Client: The target is a cobalamin B12-binding domain-containing protein from Actinomycetes.

Target sequence: MAVGSGNGLSIVISSTASDTHTWNLVFLRMYLEELGHDVVNLGPCVAEDELVPGCLDARPDVIVLSSVNGHGFRDGLRAIARIREHPDLRGVTTVIGGKLDVAALTADQERALADAGFDAVFSDSHPGGSFVALLAGVRAELAS

Starting minibinder: MDAEEEALRKFRKYTGISPRLAEYFLELLVELLEDPEAIDEVERMAKSSLFSEKTKEMLRLIIEVAREYYAQ

Folding the sequences together gives this model.
């Protein structure tokens, strides 16, 4: 029996390897839980060899990487490579958002993240309508 | 009473706020008291996010508390 939106997704949120910030993860967790999703927060400074086991244990519908230290582009490329090479994670919808470079990402950088395997990139990001739409799409796909 | 306790007390007075949500607001406040450069960013995110109006109001409260802490 669901109370409110009991058919929520299981979502892992995680910082990138070099990012010690946690306020972005707290904010994101509050947002996703208000939307009715179940959230597993892996925390700050999650290196690739910690990210993959954490995701395997949580078995999420969606993986969300968040970085606000300006190094998320580089760290994100490393993280997504590890996710996409793992047979049990390669199909999991994976996105990245936040302040991913010291300057706004170029179109080439966004394309590089997408080509590496991210299903979406939110480079000036706060949780907004396009993120909500992506989550709704994942929910619809799983229900079919 | 420190800023953390004052914020928690204020949040508990709001009808309908869950203890879990109050704990998240408190955790965010602690982060802002440790990283004042994040205050402006959280304010921008709170204004543009699709949070409920009650949640936005509570975010404004913790931002106010954090700013008052650093104004002293």
């Amino acid at each position: 029996m669901a109370v409110g939106s009991g058919n929520g997704l299981s979502i892992v949120i995680s910082s990138t390897a070099s990012d010690t910030h946690t306020w972005n993860l707290v904010f994101l967790r509050m947002y996703l839980e208000e939307l009715g999703h179940d959230v597993v927060n892996l925390g700050p400074c999650v290196a690739e060899d910690e990210l993959v086991p954490g995701c395997l244990d949580a078995r999420p519908d969606v993986i969300v990487l968040s970085s606000v230290n300006g190094h998320g582009f580089r760290d994100g490329l490393r993280a997504i490579a590890r996710i996409r090479e793992h047979p049990d994670l390669r199909g999991v919808t994976t996105v990245i958002g936040g302040k991913l470079d010291v300057a706004a990402l170029t179109a080439d950088q966004e394309r590089a993240l997408a080509d590496a395997g991210f299903d979406a990139v939110f480079s000036d990001s706060h949780p907004g309508g396009s993120f909500v739409a992506l989550l709704a799409g994942v929910r619809a796909e799983l229900a079919s | 009473m420190d800023a953390e306790e004052e914020a928690l007390r204020k949040f508990r007075k709001y009808t309908g706020i869950s203890p879990r949500l109050a704990e998240y607001f408190l955790e965010l406040l602690v982060e802002l008291l440790e990283d004042p450069e994040a205050i402006d960013e959280v304010e921008r995110m709170a204004k543009s996010s699709l949070f409920s109006e009650k949640t936005k109001e509570m975010l404004r409260l913790i931002i106010e508390v954090a700013r008052e802490y650093y104004a002293q």

Consultant: Every structure and binding outcome here is predicted from computer models, not measured.

Client: Would E31R, A46I and F51Y tighten or loosen the predicted grip on the target?

Consultant: Loosen it greatly. In the starting binder, Glu31 hydrogen-bonds to target Thr22, Ala46 grazes target Phe27, and loop residue Phe51 rests against target Phe27, Met30 and Tyr31. The variant has no reliable pose, so the reversed charge and the added bulk are both suspects.

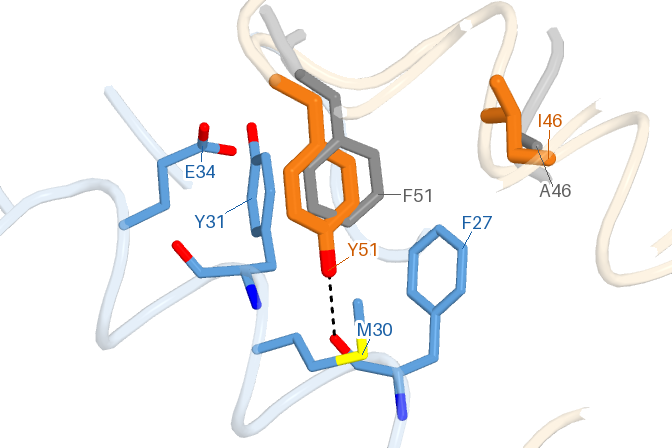
Binder F51Y and A46I, old side chains gray and new ones orange, with target Phe27, Met30, Tyr31 and Glu34 in blue. In every panel, a dashed line is a polar contact in that particular model; the text counts only contacts that most of the models share.

Client: Would E27R, L28F and A38M make the binder better?

Consultant: Probably not; it looks far worse. Binder Glu27 lies against target Val26, while binder Leu28 and Ala38 meet target Trp23. Larger side chains may crowd that tryptophan, but no dependable complex emerges to confirm it.

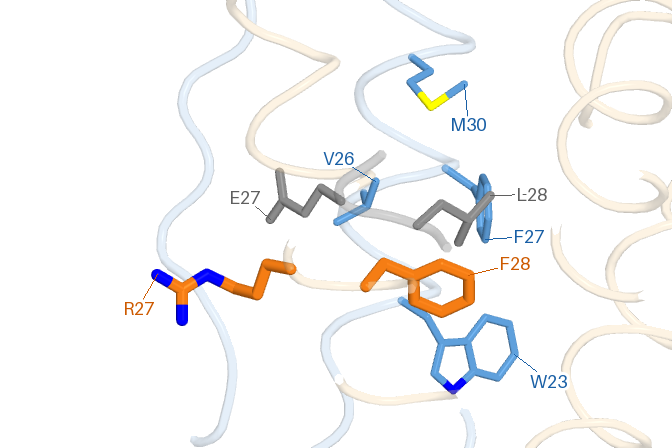
Binder L28F and E27R with target Trp23, Val26, Phe27 and Met30.

Client: Does combining E27K, E31V and M45V sacrifice binding strength?

Consultant: Yes, a great deal of predicted strength is sacrificed, and the placement becomes uncertain. Valine cannot reproduce binder Glu31's hydrogen bond to target Thr22, and it has less reach than binder Met45, which covers target Trp23 and Phe27. Either could matter, as could the charge reversal at 27.

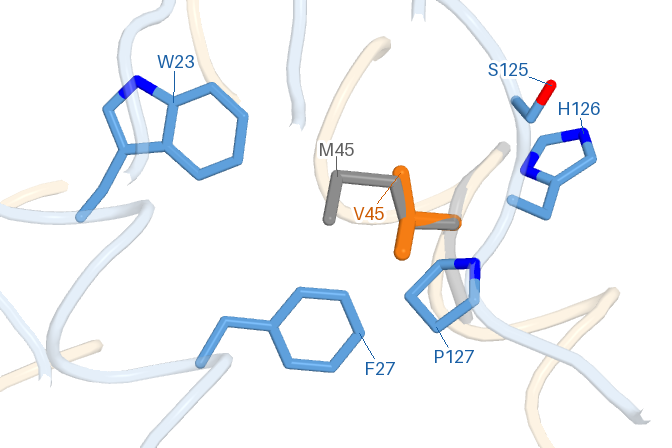
Binder M45V with target Trp23, Phe27 and His126.

Client: True or false: E31D with S49T would cost the binder some of its binding.

Consultant: False; it gains predicted binding and becomes the running best. Asp31, in the binder's second helix, keeps the hydrogen bond to target Thr22 and adds one to the backbone of target Trp23, which the shorter side chain may reach more neatly. In the binder's loop, Thr49 and its extra methyl settle against target Phe27 and Tyr31, which serine only brushed. Both mutations carry forward, though their shares are unknown.

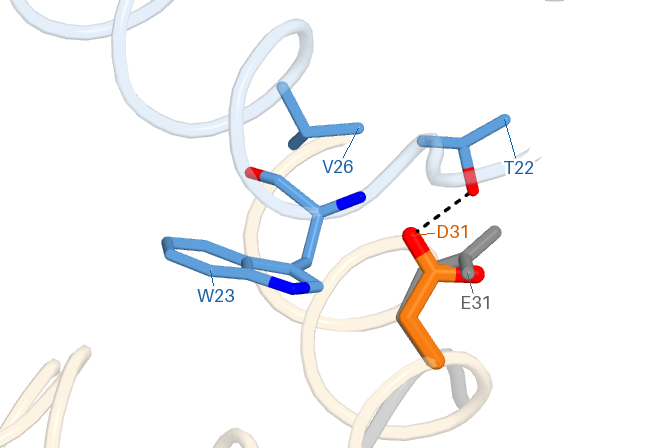
Binder E31D with target Thr22, Trp23 and Val26.

Client: Should A38Q with M45A be considered a gain-of-binding variant?

Consultant: No, it loses binding in the prediction. Binder Gln38 only skims target Trp23, where alanine sat snugly, though Ala45 still meets target Trp23 and Phe27. The interface seems to shift: binder Leu21 gains target Met30, and Leu28 and Ala46 gain target Phe27, but binder Asp31 stops nestling against target Thr22 and Trp23, and Thr49 leaves target Phe27.

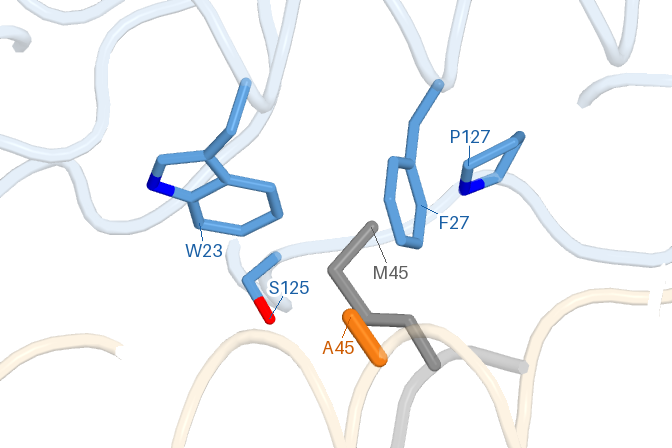
Binder M45A with target Trp23 and Phe27.

Client: Claim: the L28I, A38Q, R44E variant and the running best bind about equally. True or false?

Consultant: False; the variant is predicted to bind worse. Binder Ile28 extends its contact from target Trp23 to Val26 and Phe27, and Gln38 hydrogen-bonds to target Trp23, while Glu44 gives up a faint touch on target Asp124. However, binder Thr49 leaves target Phe27 and Tyr31, and Ser52 loses its backbone hydrogen bond to target Glu34. Those loop losses may outweigh the gains.

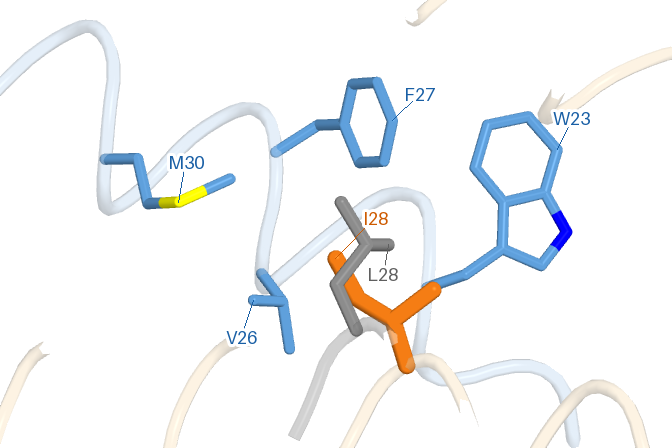
Binder L28I with target Trp23, Val26, Phe27 and Met30.

Client: Would R20K, A38Q and F51M strengthen or weaken the hold?

Consultant: Weaken it sharply, with no trustworthy pose predicted. In the running best, binder Arg20 forms a salt bridge with target Glu33, and Phe51 spans target Phe27, Met30, Tyr31 and Glu34. Lysine keeps the charge and methionine the hydrophobicity, so shape may matter too, though Gln38 clouds the comparison.

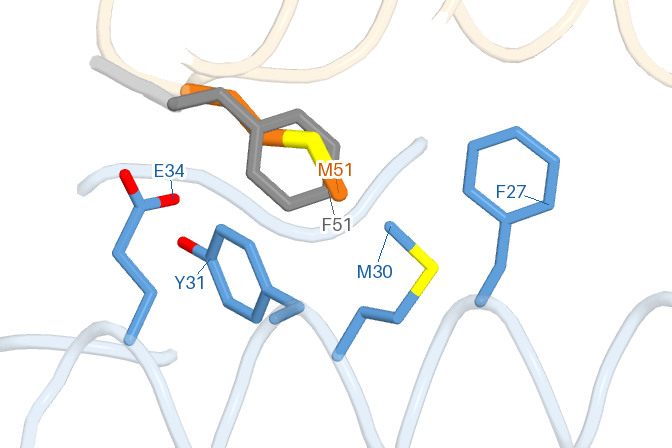
Binder F51M with target Phe27, Met30, Tyr31 and Glu34.

Client: Would L28V, D31N and E41A improve the binder?

Consultant: Probably not; it looks far worse and finds no convincing fit. Binder Leu28, Asp31 and Glu41 all border target Trp23. Asparagine can still hydrogen-bond, but valine and alanine offer the ring less surface, which may explain the loss.

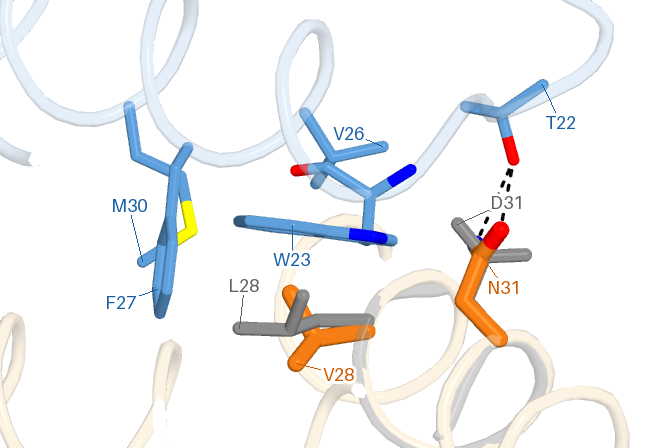
Binder D31N and L28V with target Thr22, Trp23 and Val26.

Client: Does L28V with R44N give up binding strength?

Consultant: Yes, predicted strength falls steeply, leaving no credible pose. Binder Arg44 only grazes target Asp124, whereas Leu28 sits against target Trp23. That makes the shorter, branched valine the likelier cause, although it is not tested alone.

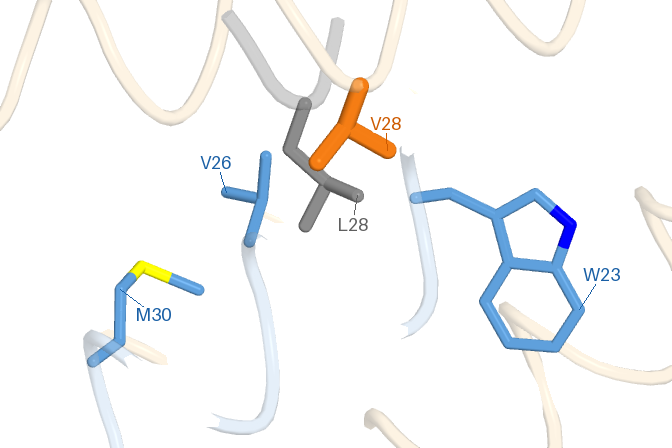
Binder L28V with target Trp23, Val26 and Met30.

Client: True or false: R20E with E27K would cost some binding.

Consultant: True, much of the predicted binding is lost, along with any clear placement. Binder Glu27 now hardly meets target Val26, but Arg20 pairs with target Glu33. Glutamate there would plausibly replace attraction with repulsion.

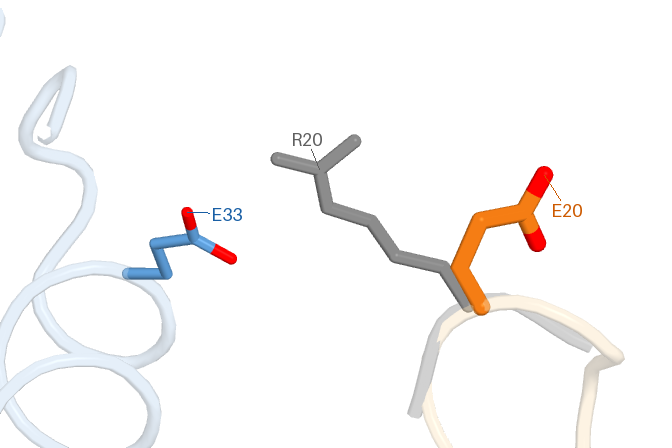
Binder R20E with target Glu33.

Client: Does L28F with A38K and S48A count as a gain-of-binding variant?

Consultant: No, it loses predicted binding heavily and has no settled pose. Binder Ser48 only brushes target His126, so suspicion falls on the bulkier Phe28 and Lys38, which replace compact nonpolar neighbours of target Trp23.

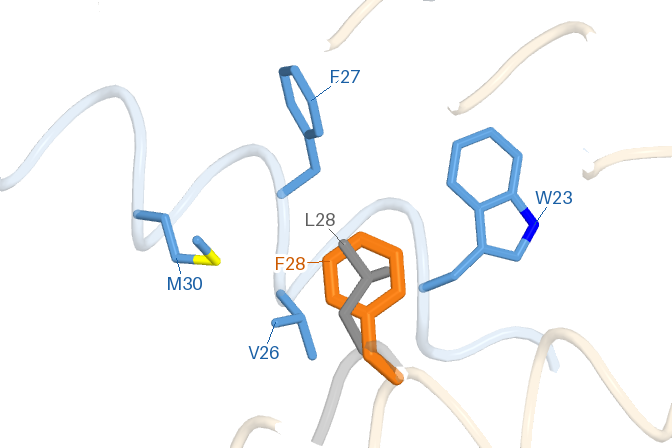
Binder L28F with target Trp23, Val26, Phe27 and Met30.

Client: Claim: the E27Y, F51R, T55G variant binds about as well as the running best. True or false?

Consultant: False; it is expected to bind far worse, with no reliable docking. Tyr27 replaces a marginal contact, but binder Arg51 brings charge to the largely nonpolar patch of target Phe27, Met30 and Tyr31. Glycine cannot make binder Thr55's hydrogen bond to target Glu34 and may also loosen the fourth helix.

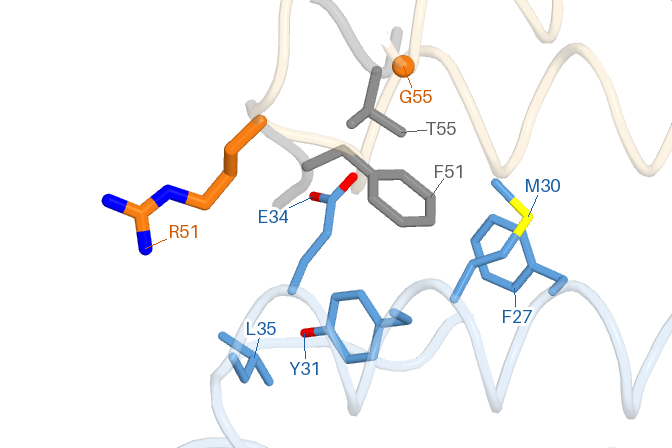
Binder F51R and T55G with target Phe27, Met30, Tyr31 and Glu34.

Client: Would D35S, V42E and F51M tighten or loosen the grip?

Consultant: Loosen it severely, and the model cannot place the binder with confidence. Binder Asp35 only skims target His21 and Trp23, but Val42 presses on that tryptophan, where a carboxylate probably fits poorly. Losing the binder's Phe51 ring may compound the damage.

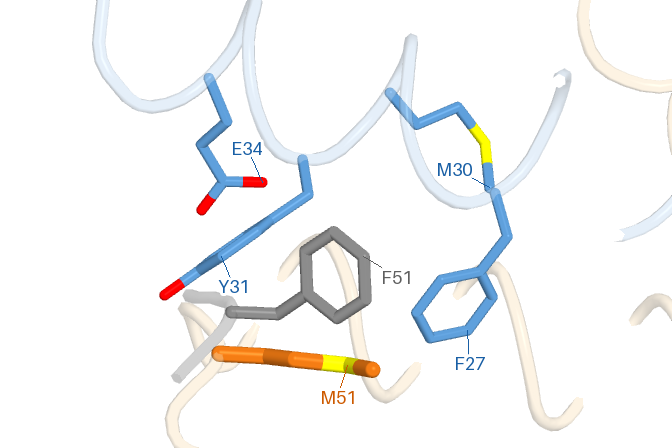
Binder F51M, overlaid on the running best's pose, with target Phe27, Met30, Tyr31 and Glu34.

Client: Would F25Y, E27D and E41S make a better binder?

Consultant: Probably not; it looks worse. Binder Tyr25 still meets target Met30, and Ser41 still meets target Trp23. Binder Asp27 drops a faint contact with target Val26, and Phe51 slips off target Met30. These modest changes do not identify the responsible mutation.

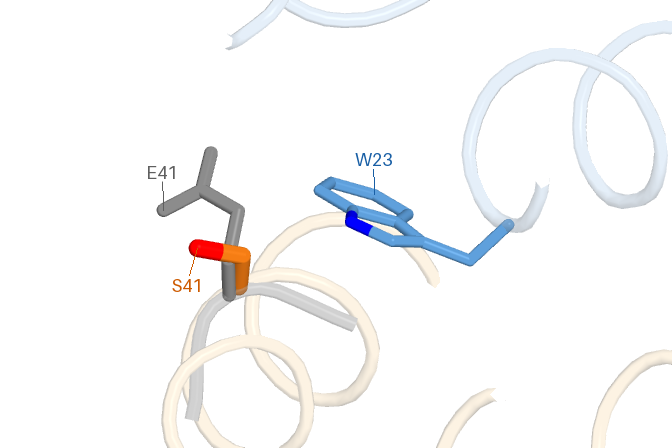
Binder E41S with target Trp23.

Client: Does L50I with F51S sacrifice strength?

Consultant: Yes, predicted strength is sacrificed. Binder Ile50 lies against target Phe27 and Tyr31, improving on leucine's glancing touch. But Ser51 keeps none of phenylalanine's steady contacts, and binder Thr49 loses target Phe27. A better-placed neighbour apparently cannot make up for the ring.

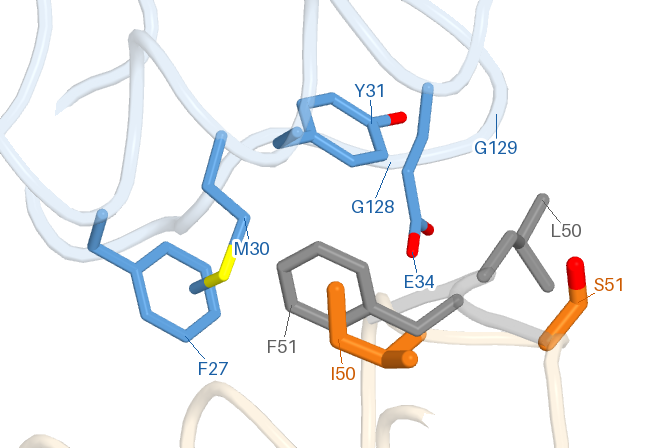
Binder F51S and L50I with target Phe27, Met30, Tyr31 and Glu34.

Client: True or false: D31N, A46V and L50P would cost some binding.

Consultant: False; the variant gains predicted binding and becomes the running best, with all three carried forward. Binder Asn31 preserves the hydrogen bonds to target Thr22 and the Trp23 backbone, so a charge there seems unnecessary. Binder Val46 and Pro50 turn glancing touches into close contact with target Phe27 and Tyr31, respectively, and proline may also stiffen the loop. D31N appeared earlier in a losing variant, so its companions evidently matter.

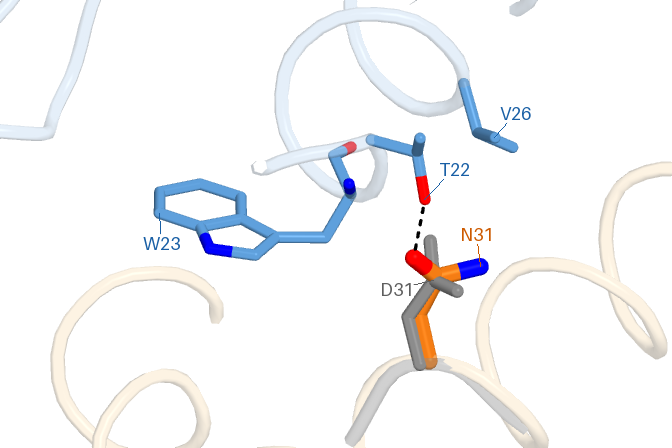
Binder D31N with target Thr22, Trp23 and Val26.

Client: Should L21M with F51R be considered a gain of binding?

Consultant: No, predicted binding drops drastically, and no dependable pose remains. Binder Leu21 scarcely reaches target Met30, while Phe51 covers target Phe27, Met30, Tyr31 and Glu34. Arginine at 51 is the likelier problem, even with an acidic target residue nearby.

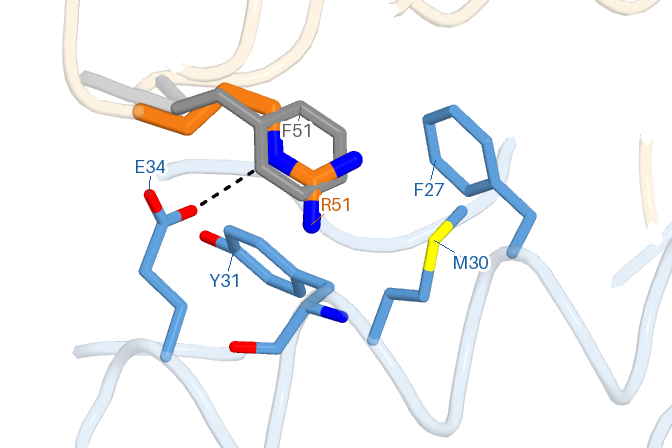
Binder F51R with target Phe27, Met30, Tyr31 and Glu34.

Client: Claim: the N31D, A38Q, M45A variant and the running best bind about equally. True or false?

Consultant: False; it is predicted to bind far worse, without a convincing pose. Aspartate has already served well at binder position 31, which points toward the other pair, also unfavorable earlier. Gln38 enlarges a small neighbour of target Trp23, while Ala45 removes most of a side chain that spans target Trp23, Phe27 and His126.

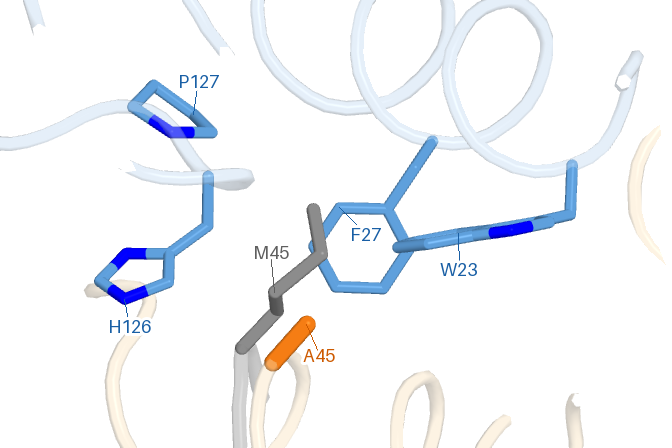
Binder M45A with target Trp23, Phe27 and His126.

Client: Which design comes out best overall?

Consultant: The one carrying E31N, S49T, A46V and L50P relative to the start. It is predicted to bind far better than the starting design, with a confidently modelled interface.

Final sequence: MDAEEEALRKFRKYTGISPRLAEYFLELLVNLLEDPEAIDEVERMVKSTPFSEKTKEMLRLIIEVAREYYAQ

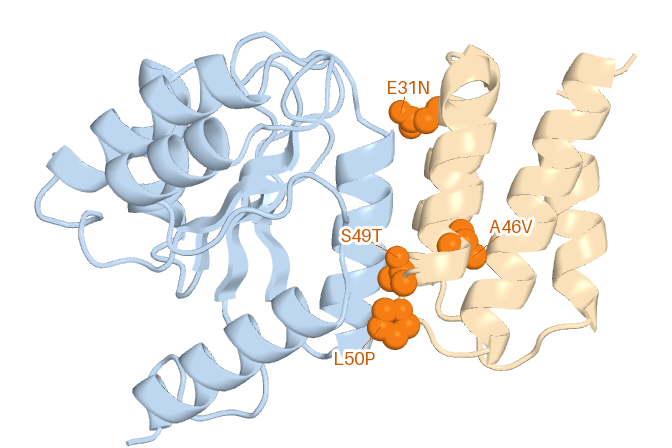
The whole final complex, target pale blue and binder pale orange, with side chains that differ from the start as orange spheres.

Client: What does this target want from a binder?

Consultant: The predictions favor closely fitted, mostly nonpolar cover for the target's Trp23, Phe27, Met30 and Tyr31. Binder Leu28, Ala38, Val42 and Met45 surround the tryptophan, along with Glu41. Binder Val46, Thr49 and Pro50 add compact contacts with the other aromatic rings, Phe51 spans the patch beside them, and Tyr24, Phe25 and Leu59 cover the methionine.

At the edges, they favor polar partners: a short hydrogen-bonding asparagine or aspartate at binder 31 for target Thr22 and the Trp23 backbone, binder Arg20 and Tyr24 for target Glu33, and binder Ser52 and Thr55 for target Glu34.

They disfavor replacing binder Phe51 or Leu28, enlarging Ala38, shortening Met45, or placing an acid at binder 20 or 42. Since every variant combines mutations, these individual preferences remain inferences. The pattern they favor is modest additions beside target Phe27 and Tyr31 that leave the existing core intact.